Researcher: The target is an archaeal Toprim domain-containing protein: MTRPQLDVEGIRRWAKTLSEESLRGGTLIVVEGRRDIQALVKLGVRARFITVVELAREMRVGGSPAVCGKRYVILTDFDSEGRRIRERLESELGKLGATIVRWPVTGYLRLGLPARVEECSSLEV

The starting binder is a nanobody, numbered sequentially rather than by an antibody scheme: DVQLQASGGGSVQAGGSLRLSCVASQNINDDIVAGWYRQVPGSQRERVALIFLGDTHYAGSVEGRFTISRDNAKNSIYLQMNNLKPEDSAVYYCRALFSEYYWGQGTQVTVSS

The predicted pose of the binder on its target:
């Protein structure tokens, strides 16, 4: 098995660009839990975060008005469970008029970051 | 802090049924990601079923035989297991995502041939 190599500068650019997407663009970064937030902050992501459960509650309580016109990155884990959560949220947010910003998820995968987002806290970046 | 208490395990002959229950110490509703996992000694826990926002998903080995459900009024998550096979023998755990993931204590299911 080949040991993966970290593209440290690529990761830093990804974190900086994601931070700008959120702080300047208003995009919310959806994560599964607080440990994911801590891991992303350690990578240099400065963003407006919301958890899966908090977002799901807002959708249930507020319906379309709560999310319509808003932009989201769904950065759940990349195992089978996290992919199912992401697919379900993307479908439901789409029905309610939200925009899904996809490049951060694609970039995460291309950078070879851990399948569980919280494990990014173990990286030396 | 959330407590999850799983129960309903036991011994049953192949072809039988069991119903597992998991009671949460906080309110659950459709916002909560809930699931059942199982583990045999020497293996990693495997996801058996997931429920989130009214959508259910199952491992291929149990699809058609197991049903996950939720009763929000009772803060409970269930796994109905029908047509049990010896291969279903394992310790079963419930798991739920509130602000973090929480695990219930295991409940043993033993299916004899």
């Amino acid at each position: 098995m080949t040991r993966p190599q970290l593209d440290v500068e690529g990761i830093r650019r990804w974190a900086k660009t994601l931070s700008e997407e959120s702080l300047r663009g208003g995009t919310l970064i959806v994560v599964e839990g607080r440990r994911d937030i801590q891991a992303l902050v350690k990578l240099g992501v400065r963003a407006r975060f919301i958890t899966v459960v908090e977002l799901a509650r807002e959708m249930r309580v507020g319906g379309s008005p709560a999310v319509c016109g808003k932009r989201y990155v769904i950065l759940t884990d990349f195992d089978s469970e996290g992919r199912r959560i992401r697919e379900r949220l993307e479908s439901e947010l789409g029905k309610l008029g939200a925009t899904i910003v996809r490049w951060p998820v694609t970039g995460y995968l291309r950078l070879g970051l851990p399948a569980r987002v919280e494990e990014c806290s173990s990286l030396e970046v | 802090d959330v407590q999850l208490q799983a129960s309903g395990g036991g011994s049953v002959q192949a072809g039988g049924s069991l119903r597992l229950s998991c009671v949460a110490s906080q309110n659950i509703n459709d916002d909560i990601v809930a699931g059942w996992y199982r583990q045999v000694p020497g293996s990693q826990r495997e996801r058996v079923a997931l429920i989130f926002l009214g959508d259910t998903h199952y491992a291929g080995s149990v699809e058609g035989r197991f049903t996950i459900s939720r009763d929000n009024a009772k803060n409970s998550i269930y796994l109905q297991m029908n047509n049990l096979k010896p291969e279903d023998s394992a310790v079963y755990y419930c798991r739920a995502l509130f602000s973090e993931y929480y695990w219930g204590q295991g409940t043993q299911v033993t299916v004899s041939s």

How does it sit?

Modeller: Across a mostly helical face. Its CDR2 residue F52 lies against a hydrophobic patch of target V52, A56, I85, R88 and L89, with binder V33 and L97 at the edges. Binder D31 pairs with target R57 and R60, while binder Y37, R47 and R95 gather around target E81. All structures and outcomes here are computed, so experiments could show otherwise.

Researcher: Suppose the first round introduces E100D. What happens to binding?

Modeller: Probably little change. In CDR3, glutamate only brushes target R35, while the shorter aspartate forms a salt bridge with it. That brings no predicted gain, so the start remains the working design.

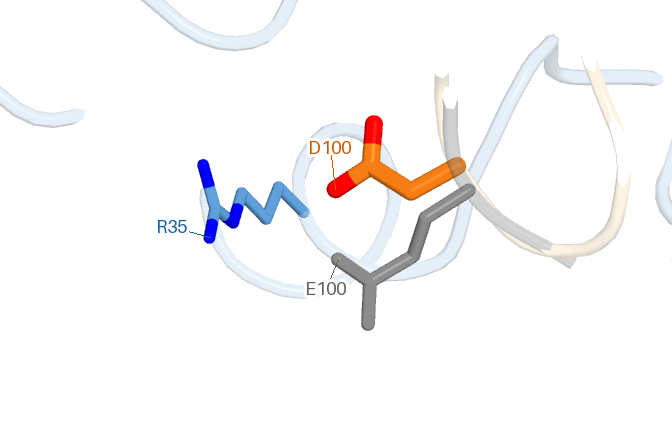
E100D beside target R35, with the old side chain gray, the new one orange and target residues blue. These views use one predicted model apiece and draw its polar contacts as dashes; the text counts only contacts that most of the models share.

Researcher: Is V33I with D55S a neutral change?

Modeller: No, it is predicted to be detrimental. Isoleucine in CDR1 still meets target I85, and serine in CDR2 still rests against target R88, but binder L97 loses target V52. Removing an acid beside an arginine may cost something, though neither swap is isolated.

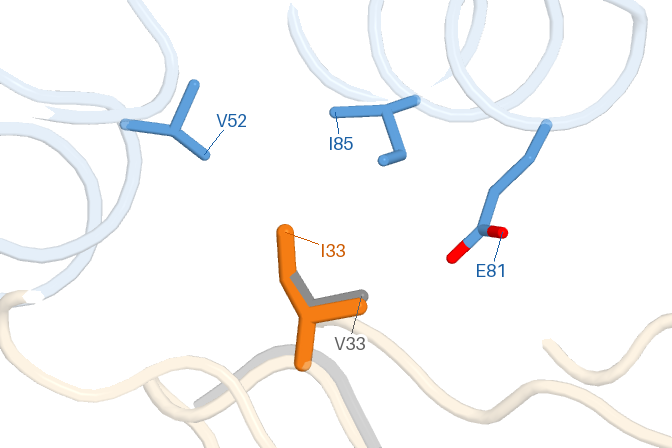
V33I with target V52, E81 and I85.

Researcher: Does N29Q with D31I enhance affinity?

Modeller: No, predicted affinity is greatly diminished, with no reliable placement on the target. Binder N29 only skims target R60, whereas D31 bridges to both R57 and R60. Isoleucine cannot do that, making it the likelier cause.

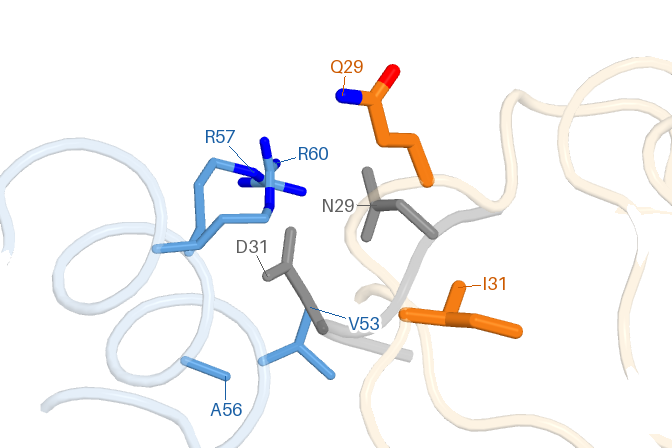
D31I and N29Q laid onto the earlier pose, with target V53, A56, R57 and R60.

Researcher: How would you characterise D31L alone?

Modeller: Very unfavourable in the prediction, again without a dependable pose. Leucine is about aspartate's size but uncharged, which suggests the target's arginines need an acid here.

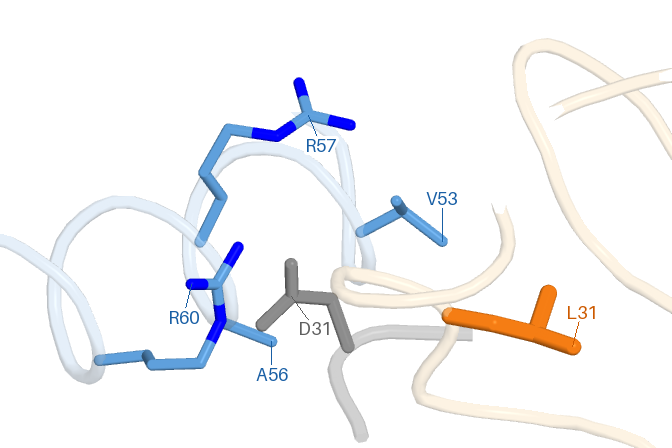
D31L laid onto the earlier pose, with target V53, A56, R57 and R60.

Researcher: Is F52T better, worse or a tie?

Modeller: Far worse, as modelled, and its position on the target is uncertain. Small, polar threonine presumably cannot cover the patch that the ring spans, from target V52 across to L89.

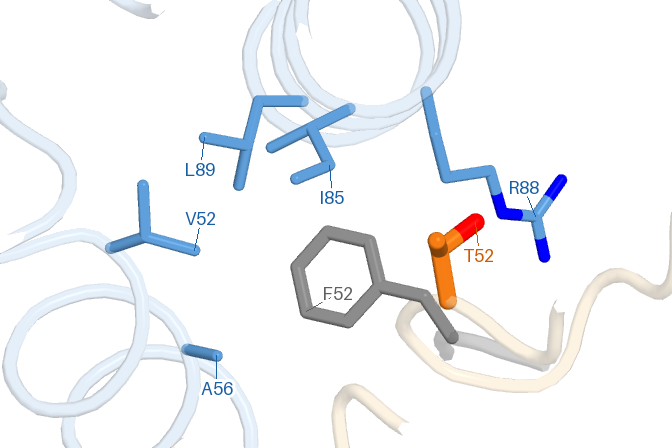
F52T laid onto the earlier pose, with target V52, A56, I85, R88 and L89.

Researcher: What would L97F do?

Modeller: It would probably weaken binding sharply, and no trustworthy pose emerges. This CDR3 leucine fits against target E32, V52 and V53. Phenylalanine is also hydrophobic, so its bulk or flat shape may be the problem.

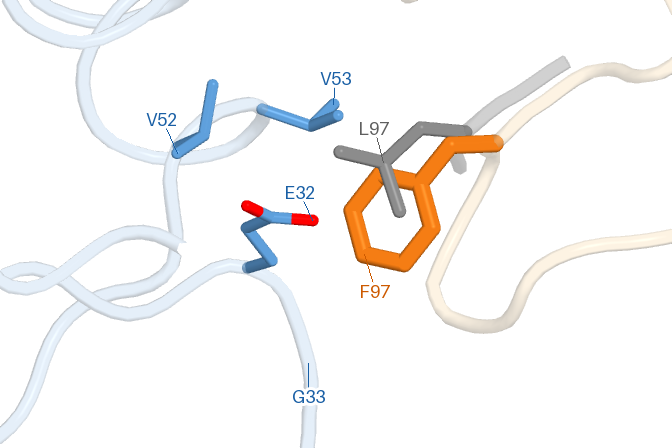
L97F with target E32, G33, V52 and V53.

Researcher: Is N29Y neutral?

Modeller: No, it is expected to be strongly detrimental. Tyrosine lies against target R60, which asparagine hardly reaches, while binder R47 loses its hydrogen bond to target S80. The ring may nudge the whole binder, but these contacts hardly explain so large a drop.

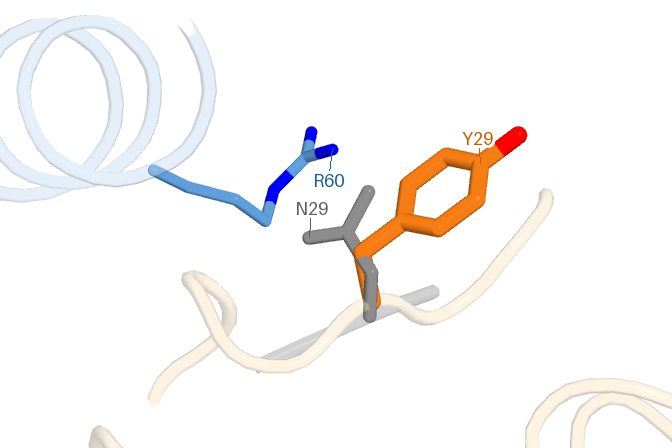
N29Y beside target R60.

Researcher: Does N29S raise affinity over the working design?

Modeller: No, predicted affinity is comparable. Serine grazes target R60 just as asparagine does, so a small polar residue seems sufficient. N29 stays.

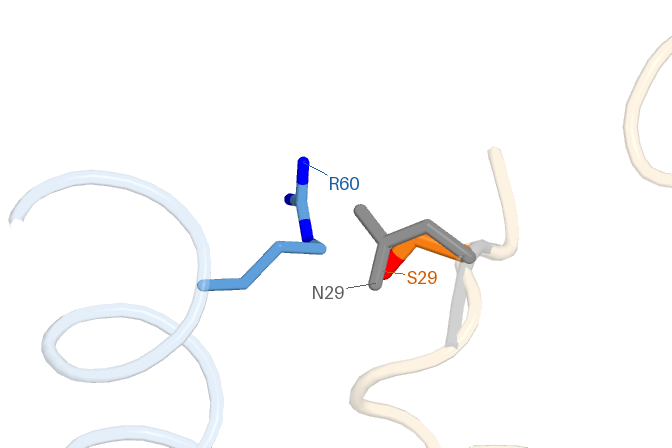
N29S beside target R60.

Researcher: What is the effect of L53R?

Modeller: Predicted binding suffers heavily, with no convincing pose. This CDR2 leucine leans on target R88 and hydrogen-bonds to it through the backbone. Arginine would bring positive charge to an already positive spot, a plausible source of repulsion.

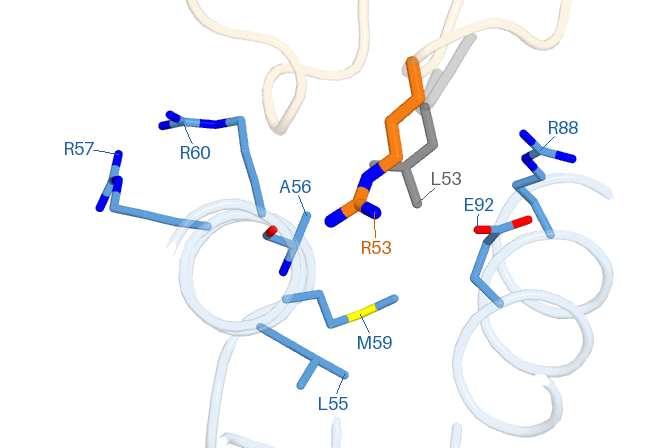
L53R laid onto the earlier pose, with target L55, A56, R57, M59, R60, R88 and E92.

Researcher: How would you tag F52I with F98Y?

Modeller: Far worse by prediction, and the binder sits differently. Isoleucine meets target T106, L109 and R110, away from the original patch. Binder position 98, in CDR3, moves from the fringe of target V53 to that of F78, D79 and R83. Given F52T, I suspect the lost ring at 52.

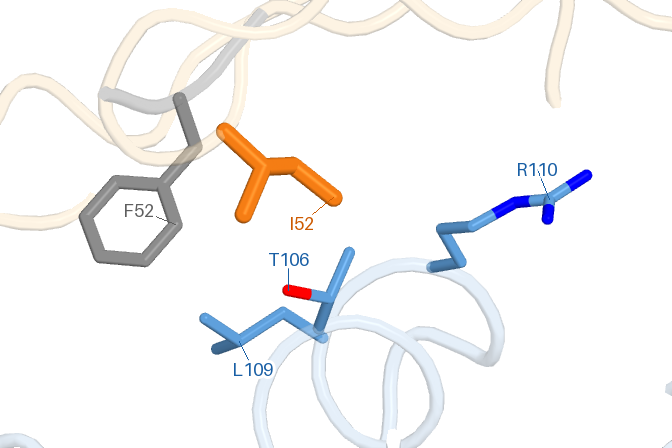
F52I with the old binder laid onto the new pose, beside target T106, L109 and R110.

Researcher: Suppose D31E and S99D go in together. What happens?

Modeller: Binding would likely improve, and this becomes the working design. Glutamate keeps the salt bridges to target R57 and R60. In CDR3, serine only skims the target around G33, whereas aspartate makes a salt bridge and a backbone-to-backbone hydrogen bond with target R34. Binder L53 also gains target A56, although binder R47 loses target S80 and binder L97 loses target V53. The R34 link is an appealing explanation, but the credit cannot be divided.

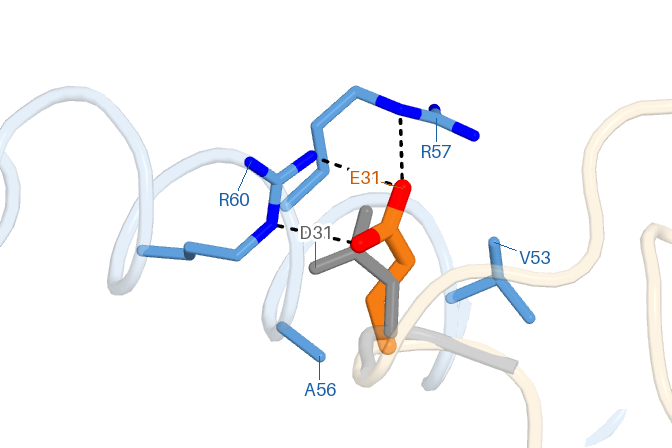
D31E with target V53, A56, R57 and R60.

Researcher: Is F98Y on its own neutral?

Modeller: No, it is predicted to be beneficial, and it is carried forward. Either ring makes only glancing contact with target E32 and V53. An unfavourable approach between binder R47 and target R84 disappears, but the contacts don't show why a hydroxyl helps. The result does point further toward F52I as the trouble in the earlier pair.

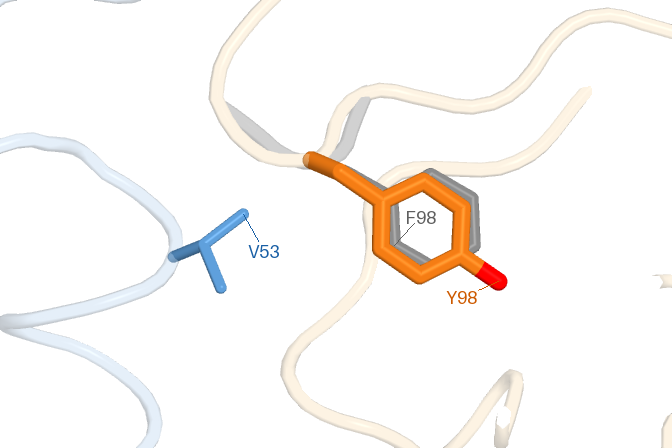
F98Y beside target V53.

Researcher: Does G54E with D99T enhance affinity?

Modeller: No, computed affinity is much diminished. In CDR2, glycine sits just within reach of target R88, while glutamate finds no stable partner. Threonine keeps the backbone bond to target R34 but drops the salt bridge, and binder L97 loses target V52. The lost charge or glycine's lost flexibility could be responsible.

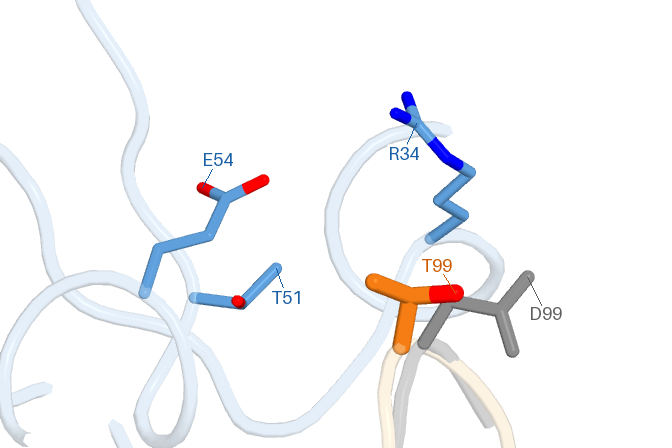
D99T with target R34, T51 and E54.

Researcher: How would you characterise V33F?

Modeller: Favourable: modelled binding improves, and the swap joins the working design. Valine reaches only target I85, while the ring covers target E81 too, and binder Y37 now also presses against E81. Binder Y101 lets go of target E32, but fuller packing seems to outweigh that.

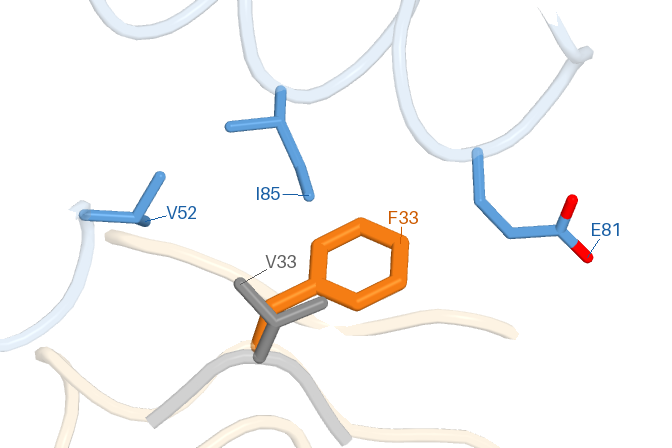
V33F with target V52, E81 and I85.

Researcher: Better, worse or a tie for L53R with Y101W?

Modeller: Much worse, in the prediction. Tryptophan in CDR3 hydrogen-bonds to target E32 and lies against E32 and E81, which tyrosine now only brushes. Arginine bridges to target E92, and binder D55 to target R88. However, the new arginine sits near R88's like charge, and binder positions 52 and 53 both lose target A56. Since L53R also fares badly alone, tryptophan's effect stays unclear.

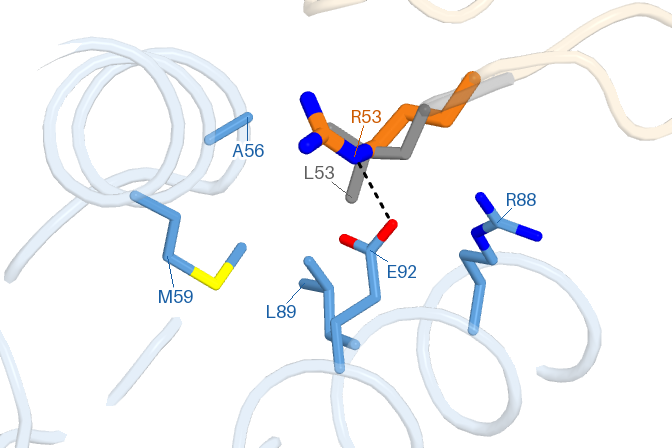
L53R with target A56, M59, R88, L89 and E92.

Researcher: What would D99N do?

Modeller: It would probably weaken binding greatly, leaving no reliable pose. Asparagine keeps the shape but removes the charge. In the current working design, aspartate's steady link to target R34 is only the backbone bond, yet attraction to that arginine may still help seat the loop.

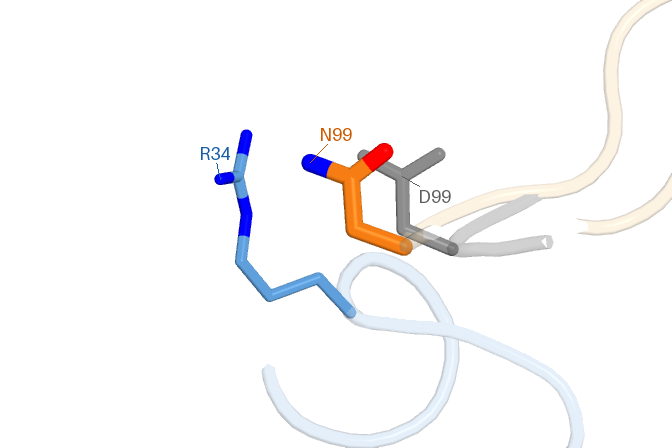
D99N beside target R34.

Researcher: Is F33V with L53R neutral?

Modeller: No, it is predicted to be very detrimental. Valine gives up target E81, and arginine again loses target A56 and approaches R88, this time without the backbone bond. Salt bridges from binder R53 to target E92 and binder D55 to target R88 evidently don't compensate, nor does binder Y101 returning to target E32. Each swap is also unfavourable in an earlier single comparison.

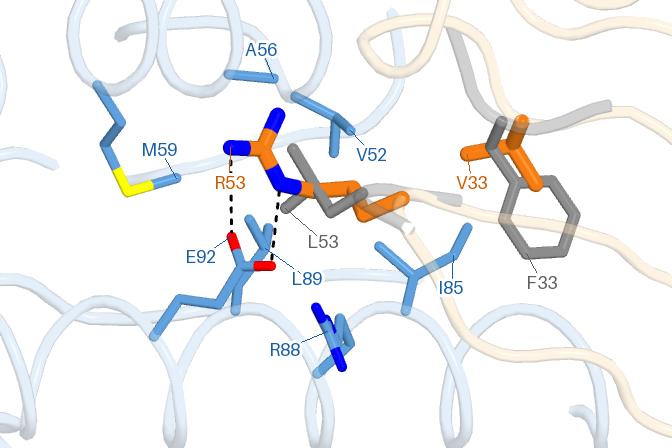
L53R and F33V with target V52, A56, M59, I85, R88, L89 and E92.

Researcher: Does F33L with D99A enhance affinity?

Modeller: No, expected affinity falls steeply. Leucine keeps target I85 but misses E81, and alanine loses the backbone bond to target R34. Binder E100 and Y101 gain hydrogen bonds, to the backbone of target R34 and to target E32 respectively. But salt bridges vanish between binder R47 and target E81, and between binder E100 and target R35. Either swap could contribute.

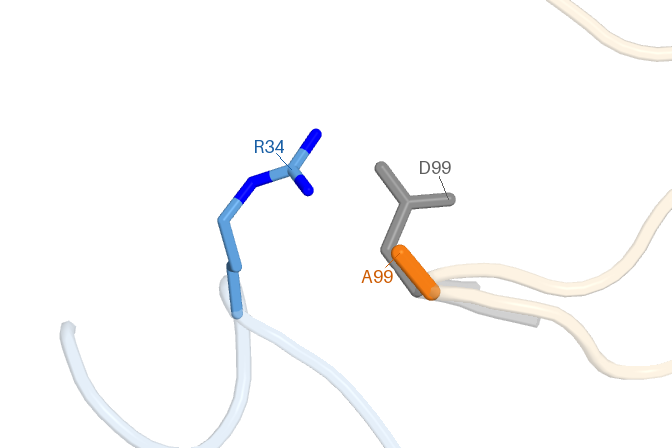
D99A beside target R34.

Researcher: And the effect of Y98R?

Modeller: Strongly unfavourable as modelled, with no dependable placement. Tyrosine hardly meets target E32 and V53, so lost contacts explain little. The ring may support the loop, or added positive charge may suit this arginine-rich face poorly.

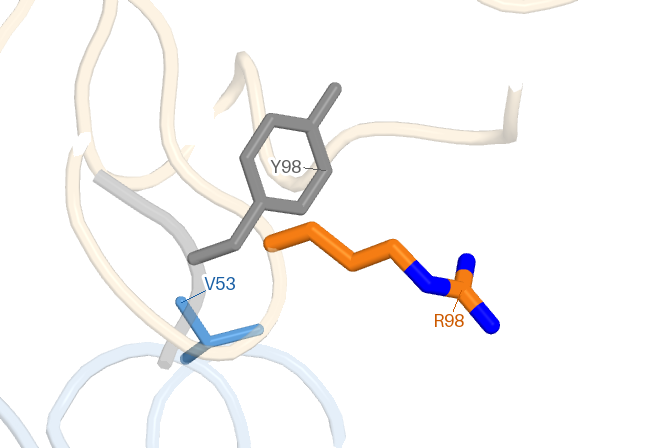
Y98R laid onto the earlier pose, beside target V53.

Researcher: Which design comes out best overall?

Modeller: The one carrying D31E, V33F, F98Y and S99D: DVQLQASGGGSVQAGGSLRLSCVASQNINDEIFAGWYRQVPGSQRERVALIFLGDTHYAGSVEGRFTISRDNAKNSIYLQMNNLKPEDSAVYYCRALYDEYYWGQGTQVTVSS

It is predicted to bind far better than the start, with a confidently modelled interface.

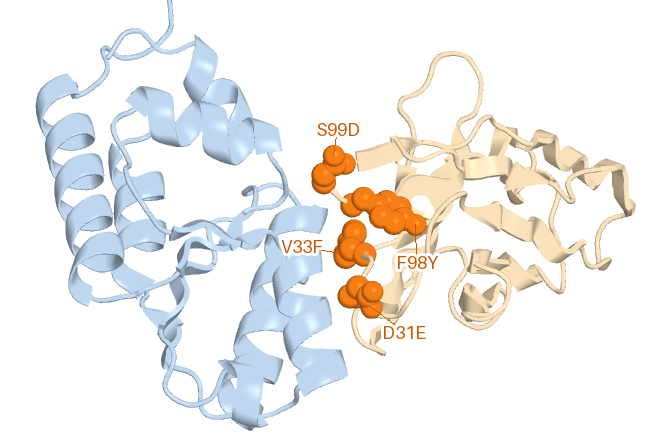
The final complex, target pale blue and binder pale orange, with side chains that differ from the start as orange spheres.

Researcher: So what does this target want from a binder?

Modeller: The predictions favour a hydrophobic centre with acids at its rim. On the binder, that means F52 in the main patch, F33 over target E81 and I85, and leucines at 53 and 97. They favour an acid at 31 for target R57 and R60, aspartate at 99 by target R34, either acid at 100 by target R35, and tyrosine at 98. Binder Y37, R47 and R95 hold target E81, and binder H57 holds target R84, though no round varies them.

They argue against removing the charge at 31 or 99, shrinking 52, putting rings at 29 or 97, and placing arginine at 53 or 98. An extra salt bridge alone does not ensure better predicted binding, especially when it comes with lost packing or a like charge nearby.